# Nanobody contacts with a Burkholderiales cupin

The binding site on this cupin type-2 domain-containing protein from Burkholderiales mixes nonpolar strand residues with charged side chains and exposed loop backbone. A nanobody must cover the nonpolar surface while compensating any polar groups it removes from water. All structures and binding outcomes described here are computed, not measured.

Target sequence: MSLPHLASGQIASVLPLGARLDQTATQALFKEGPLEVMRLVLKAGKHVPPHAVDGPMTVQCLEGEVRVRVDGSERQLHQGDLLYLGPCVRYDVTAVSDASVLVTMVLPGSR

Starting nanobody: EVQLLESGGGEVQPGGSLRLSCAASGFTFSDYSMSWYRQAPGKQREWVSYILTSGSTNYAESVKGRFTISRDNAKNTLYLQMSSLRAEDTAVYYCAKSDGGSGVPFFPELIDVWGQGTLVTVKP

The predicted pose of the binder on its target:
Amino acid sequence: MSLPHLASGQIASVLPLGARLDQTATQALFKEGPLEVMRLVLKAGKHVPPHAVDGPMTVQCLEGEVRVRVDGSERQLHQGDLLYLGPCVRYDVTAVSDASVLVTMVLPGSR
Amino acid sequence: EVQLLESGGGEVQPGGSLRLSCAASGFTFSDYSMSWYRQAPGKQREWVSYILTSGSTNYAESVKGRFTISRDNAKNTLYLQMSSLRAEDTAVYYCAKSDGGSGVPFFPELIDVWGQGTLVTVKP
């Protein structure tokens, strides 16, 4: 069962979870029409398999360190780093340390 | 009430094929990414495949090239065509509706509704 989405006007903090990382699951914050925002919570070594999203998206490292591979090319994100990915770009993510990541996606088929 | 009803499971010889179906009701099917998961005895439920609202698909590496996910939005039905089945594919297969992870519907924490499952047994 997924956690409740934010209602319009409701605030969520995206500050680092810190010690609460071990107790927090990956969560969609909200989905409204084409817009979806979620927090990935990744234990060190977790690999998010290669995939693509049909619209533009961002990956922002909120805490810890993740490695993102795009078209075979790797880059590391540290706390505060934001990566933009255009539509249909394939990527994967590997957590180098325990991390959380904010993902914002525009999904053009969603209404 | 959202419901997902799987069918099409059964026993099959190695190398055989099965087609799973999932009848969906209680929501606007075309607005959601859909996925298949499976759970082998004694193991955790694992992601198998998803199909986005755009029709884009993705597969776990262990099934890529052998399984095909598809959807028929007019019939509110999700499908999984399985071929070249192996003993390791033996599992209960679950249809899953994502609520919040529609762009990346392979995190089980993001699944809103699960079906009851259909058993696939590939004989040794």
């Amino acid at each position: 069962m997924s956690l409740p989405h934010l209602a319009s006007g409701q605030i969520a903090s995206v500050l680092p979870l810190g010690a609460r990382l071990d107790q927090t699951a990956t969560q969609a914050l909200f989905k409204e029409g084409p817009l979806e925002v979620m927090r990935l919570v990744l234990k060190a070594g977790k690999h998010v398999p290669p995939h693509a999203v049909d619209g533009p998206m961002t990956v922002q490292c909120l805490e810890g360190e993740v490695r993102v591979r795009v078209d075979g090319s790797e880059r590391q994100l540290h706390q505060g780093d934001l990566l933009y990915l255009g539509p249909c770009v394939r990527y994967d993510v590997t957590a180098v340390s325990d991390a959380s990541v904010l993902v914002t996606m525009v999904l053009p088929g969603s209404r | 009430e959202v419901q997902l009803l799987e069918s099409g499971g059964g026993e099959v010889q190695p190398g055989g094929s099965l087609r799973l179906s999932c009848a969906a009701s209680g929501f606007t099917f075309s607005d959601y990414s859909m996925s298949w998961y499976r759970q082998a005895p004694g193991k955790q439920r694992e992601w198998v495949s998803y199909i986005l609202t755009s029709g884009s698909t993705n597969y776990a590496e262990s099934v890529k090239g052998r399984f095909t996910i598809s959807r028929d939005n007019a019939k509110n039905t999700l499908y999984l065509q399985m071929s070249s089945l192996r003993a390791e594919d033996t599992a209960v297969y679950y249809c899953a509706k994502s609520d919040g992870g529609s762009g990346v519907p392979f995190f089980p924490e993001l699944i809103d509704v699960w079906g009851q499952g259909t058993l696939v047994t590939v004989k040794p």

Numbering is sequential along each chain and follows no antibody scheme. Every replacement is in the binder, and each variant is built on and compared with the current lead, initially the starting nanobody.

## CDR3 across the target's N-terminus and strands

D99Q replaces an aspartate that hydrogen-bonds to target H5. For this replacement, the model expects binding to fall. No reliable pose emerges, so a need for aspartate's charge or shorter reach is only an inference.

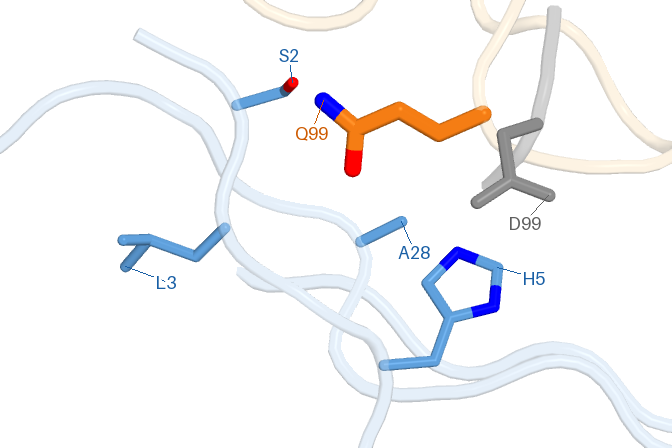
D99Q near target H5 and A28, with the old side chain gray, the new one orange and target residues blue. Only one of the repeated predictions is pictured each time, with dashes for its possible hydrogen bonds; the text follows the consensus of the predictions, so the two can differ.

G100S adds a side chain where glycine makes no steady target contact. The variant is predicted to bind about as tightly as the current lead, which stays in place. Serine grazes target K31, E36 and M38. Binder D31 and D99 gain contacts while V104 loses its packing on target M105, changes that may offset one another.

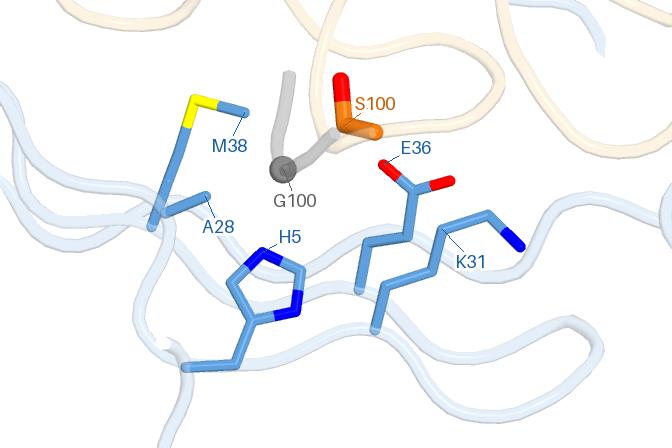
G100S beside target K31, E36 and M38.

F106Q+F107Y alters neighboring rings: F106 rests on target V48, P49 and H51, and F107 on target T26, L40 and V48. When both replacements are applied, modelled binding weakens sharply. The complex cannot be placed with confidence. Added polarity may suit this largely nonpolar patch poorly, but neither replacement can be blamed alone.

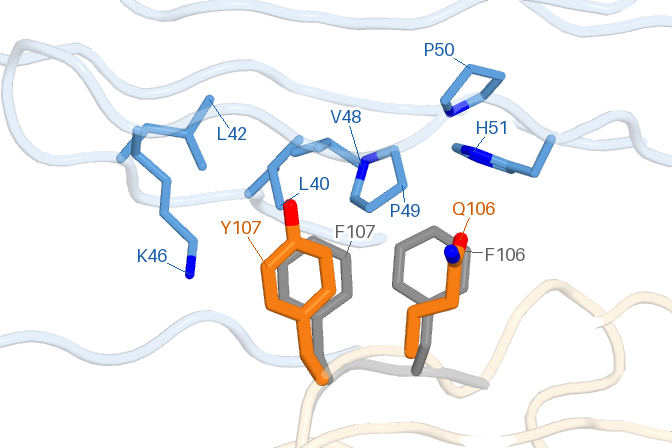
F106Q+F107Y with target L40, L42, V48, P49 and H51.

V104S replaces a valine nestled against target M38, H51 and M105. Here the model expects affinity to drop. It gives no dependable pose, though a small hydroxyl side chain is plausibly a poor substitute for valine's nonpolar branches.

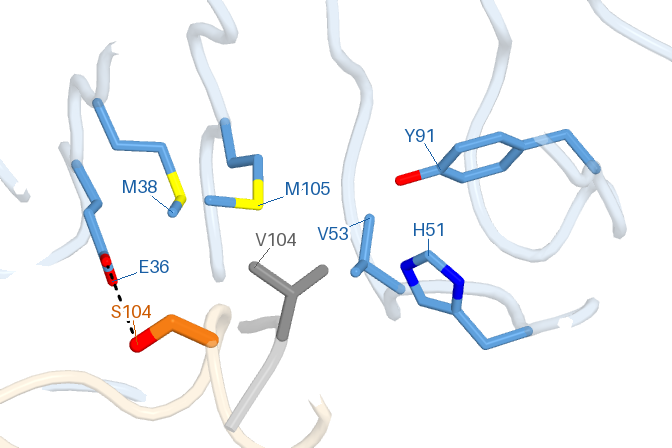
V104S among target M38, H51 and M105.

## CDR3 near target E36 and the C-terminal loop

G101R replaces a glycine that only brushes target E36. The result is a tighter predicted binder and becomes the current lead. Arginine hydrogen-bonds to the backbone of target G33 and L107 and lies against both, along with P34, P108 and G109, while its own backbone bonds to target E36. Binder Y50, T53 and N58 also gain contacts, although L110 leaves target M38. The long side chain probably helps by bridging two target loops.

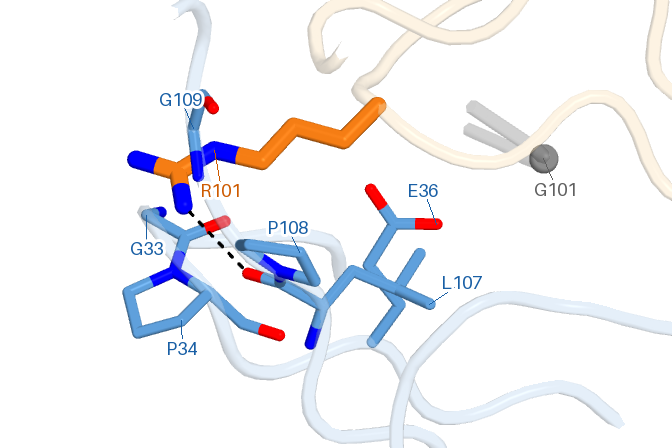
G101R with target G33, P34, E36 and L107 to G109, the old binder laid onto the new pose.

R101S shortens the side chain that spans target G33 and L107. With this replacement, the association is expected to weaken. Serine hydrogen-bonds to target S110, but the bridge and the accompanying CDR2 gains disappear, which likely accounts for the decline.

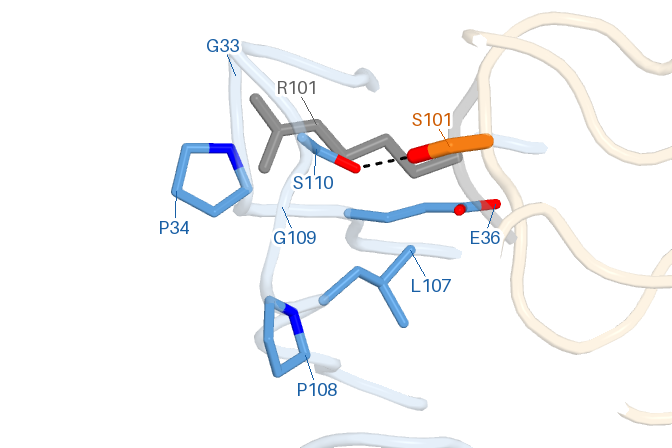
R101S with target G33, L107 and S110.

S102Q replaces a serine that hydrogen-bonds to target K31 and E36. For this variant, the model expects binding to fall. Glutamine keeps the backbone bond to target E36 and reaches target D54 and L107, but binder T53, N58 and R101 lose contacts. Its bulk may displace its neighbors.

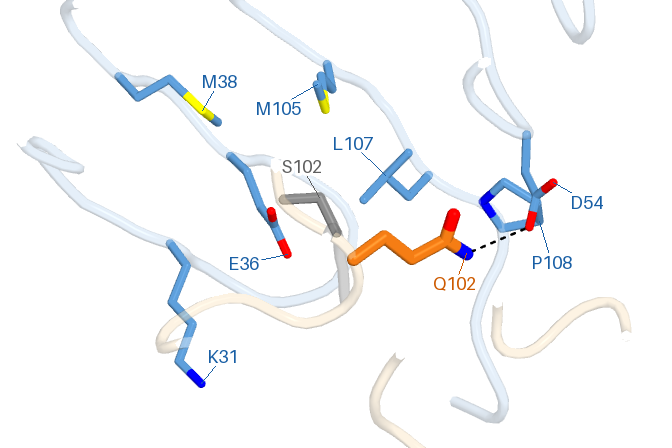
S102Q with target K31, E36, D54 and L107.

R101T+S102T changes both the bridging arginine and the serine bonded to target K31 and E36. The resulting binder is predicted to be looser than the current lead. T102 still bonds to target E36, whereas T101 only skims the surface. Loss of the bridge is a likely contributor, although the replacements are not separated.

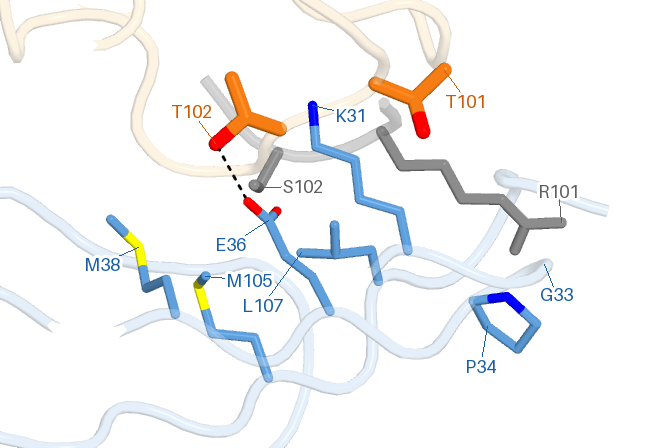
R101T+S102T with target K31, G33, E36 and L107.

## CDR3 along target K46 to H51

F106E puts an acid in place of a ring that, in the current lead, touches target V48 and P49. When it is applied, predicted binding strengthens greatly, and the variant becomes the current lead. E106 lies against target P49 and bonds through its backbone to target K46, while binder W47 and P105 gain packing on P49. Removing the ring may let these neighbors settle closer. The nearby lysine could also favor an acid, but no salt bridge is modelled.

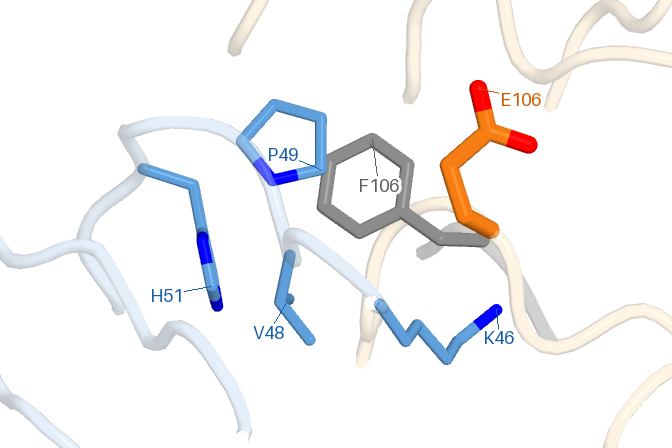
F106E beside target K46, V48 and P49.

P105A replaces a proline seated on target P49 and H51. For this replacement, the model expects binding to fall steeply. Alanine retains only the P49 contact, and binder L52 loses its packing on target V53. Proline probably supplies both contact surface and a constraint on loop shape.

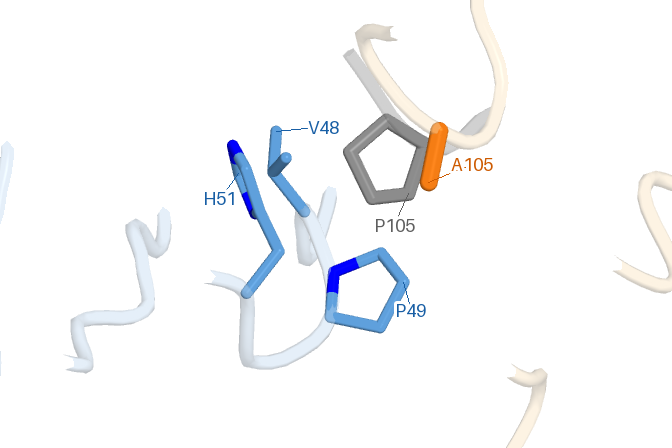
P105A with target V48, P49 and H51.

## CDR3 facing target K31 to M38

R101S, now in the E106 background, removes the side chain linking target G33 and L107. This variant is predicted to bind far more loosely than the current lead. Serine touches target K31 and bonds to E36, while binder W47, L52 and T53 lose contacts. Local bonding again seems unable to replace arginine's reach.

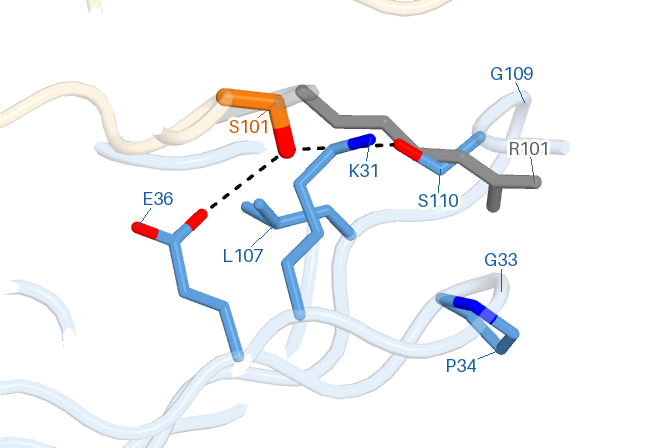
R101S with target K31, G33, E36 and L107.

G100R replaces a glycine in marginal contact with target K31 and E36. With arginine here, computed binding weakens greatly. The side chain packs against target K31, E36 and M38, but binder Y50, L52 and T53 lose contacts. Since serine is tolerated, arginine's bulk, or its charge beside the lysine, may shift the binder.

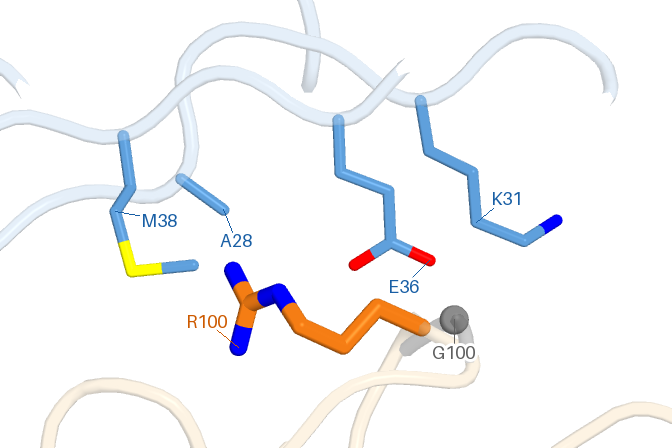
G100R with target A28, K31, E36 and M38.

R101H substitutes a ring for the arginine bonded to the backbone of target G33 and L107. The model expects a large drop in binding. The pose is uncertain, but histidine, shorter and mostly neutral, is unlikely to reproduce those bonds.

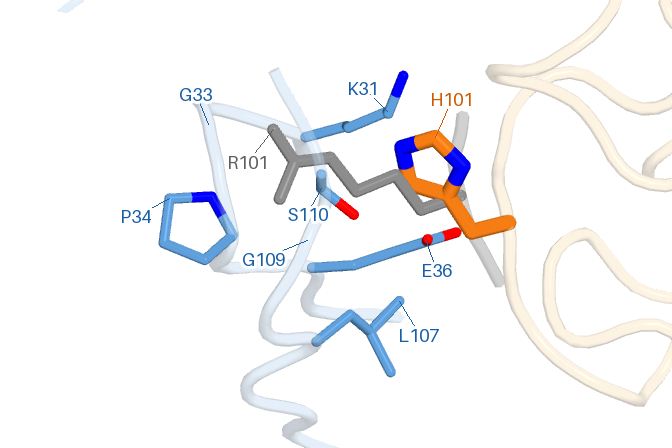
R101H with target G33, P34, E36 and L107.

## CDR3 contacts around target L40, K46 and H5

F107M replaces a ring that contacts target T26, L40, L42, K46 and V48. The result is a much looser predicted binder than the current lead. No trustworthy geometry is available. Methionine is also nonpolar, which suggests that the ring's shape and rigidity matter.

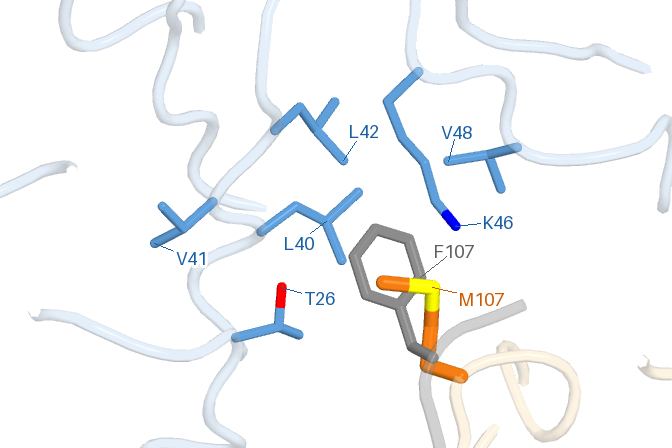
F107M with target T26, L40, L42, K46 and V48.

E106D shortens the acid that touches target P49 and bonds through its backbone to target K46. When it is applied, predicted binding stays about the same, and the current lead keeps E106. Aspartate preserves the backbone bond but loses the packing, while binder P105 gains contact with target V48. The acid's exact length appears unimportant.

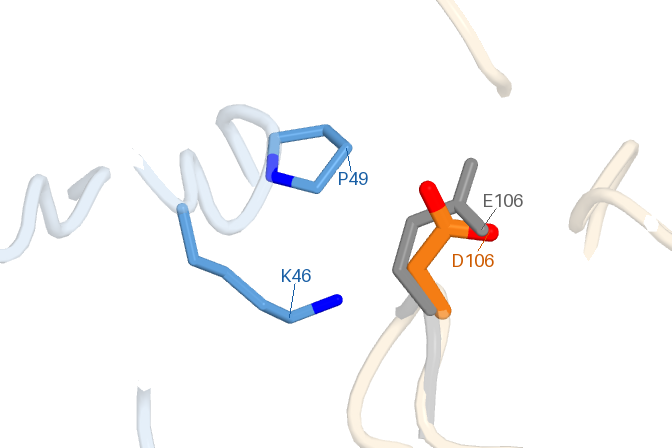
E106D beside target K46 and P49.

D99L+P105A replaces the aspartate, which bonds to target H5 and now forms a salt bridge with target K31, and the proline on target P49 and H51. For this pair, the model expects binding to fall sharply. The pose is unresolved. P105A alone already carries a large penalty, so the cost of leucine is unknown.

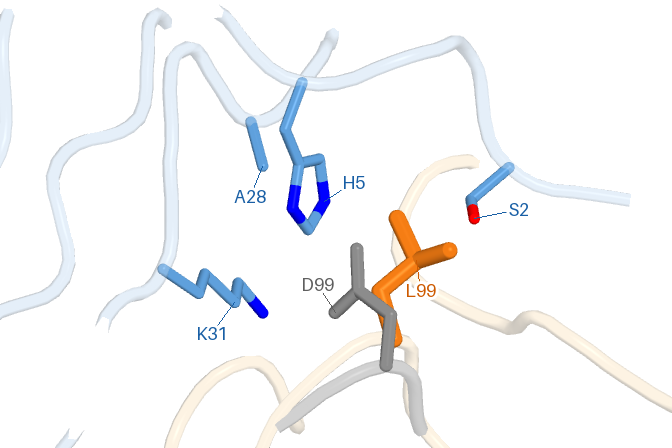
D99L near target H5 and K31, with the variant laid onto the earlier design's pose.

## CDR2 together with CDR3

T53H+R101L replaces a threonine that bonds to the backbone of target P108 and touches S110, along with the arginine bridging target G33 and L107. The variant is predicted to bind far more loosely than the current lead. Histidine preserves threonine's contacts. Leucine keeps the backbone bond to target E36 and rests on target M105 and L107, but its side chain cannot hydrogen-bond. Position 101 is the likelier cause, though it is not isolated here.

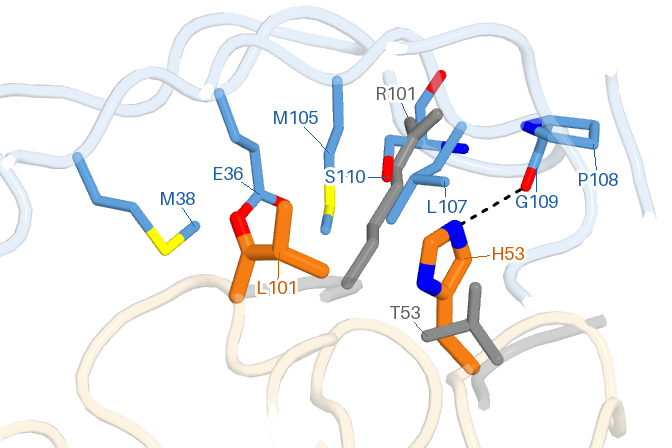
T53H+R101L with target E36, M105, L107, P108 and S110.

N58D+S102G changes an asparagine that touches target H51 and bonds to target R90 and the A52 backbone, plus the serine bonded to target K31 and E36. When both are applied, binding is expected to strengthen, and the variant becomes the current lead. D58 keeps the same partners and forms a salt bridge with R90, while G102 retains only the backbone bond to E36. The charge pair, glycine's small size or both could explain the gain.

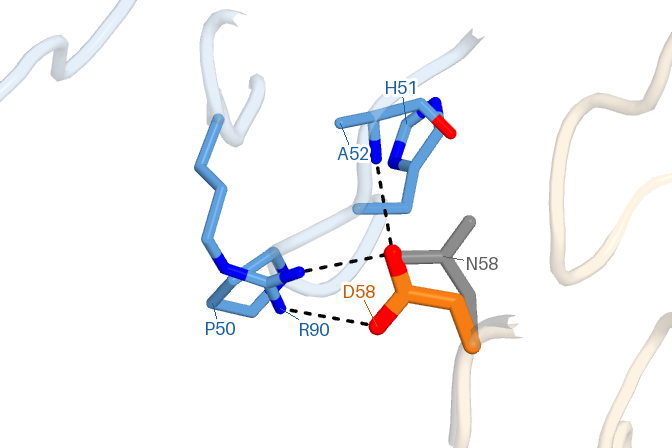
N58D with target H51, A52 and R90.

## The complete interface

The best design carries N58D+G101R+S102G+F106E. It is predicted to bind far better than the starting nanobody, and its interface is modelled with confidence.

Final sequence: EVQLLESGGGEVQPGGSLRLSCAASGFTFSDYSMSWYRQAPGKQREWVSYILTSGSTDYAESVKGRFTISRDNAKNTLYLQMSSLRAEDTAVYYCAKSDGRGGVPEFPELIDVWGQGTLVTVKP

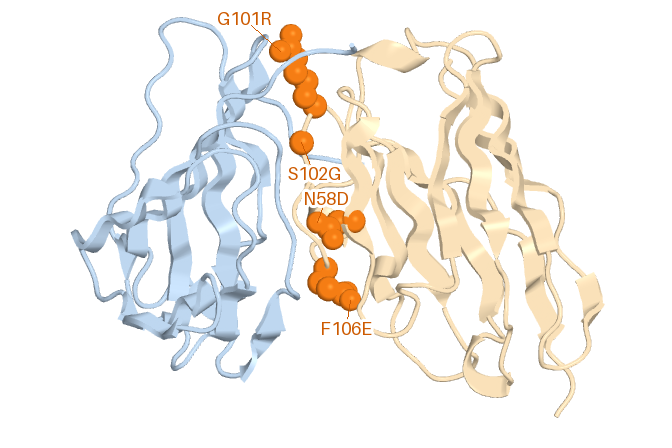
The final complex, with the target pale blue, the binder pale orange and side chains that differ from the start as orange spheres.

The predictions favor a nonpolar CDR3 core: valine at binder position 104 against target M38, proline at 105 on target P49 and H51, and phenylalanine at 107 over target L40, L42 and V48. Around it, they favor arginine at 101 to bridge two target loops, aspartate at 99 beside target H5 and K31, and either acid at 106. Small residues suit positions 100 and 102. CDR2 adds hydrogen bonds to target A52, D54 and P108, and an aspartate at 58 facing target R90, supported only in combination with glycine at 102.

The predictions argue against bulk at 100 or 102, shorter side chains at 101, and replacing the core with polar or more flexible residues. They also caution against new local contacts that come at the expense of those made by CDR2.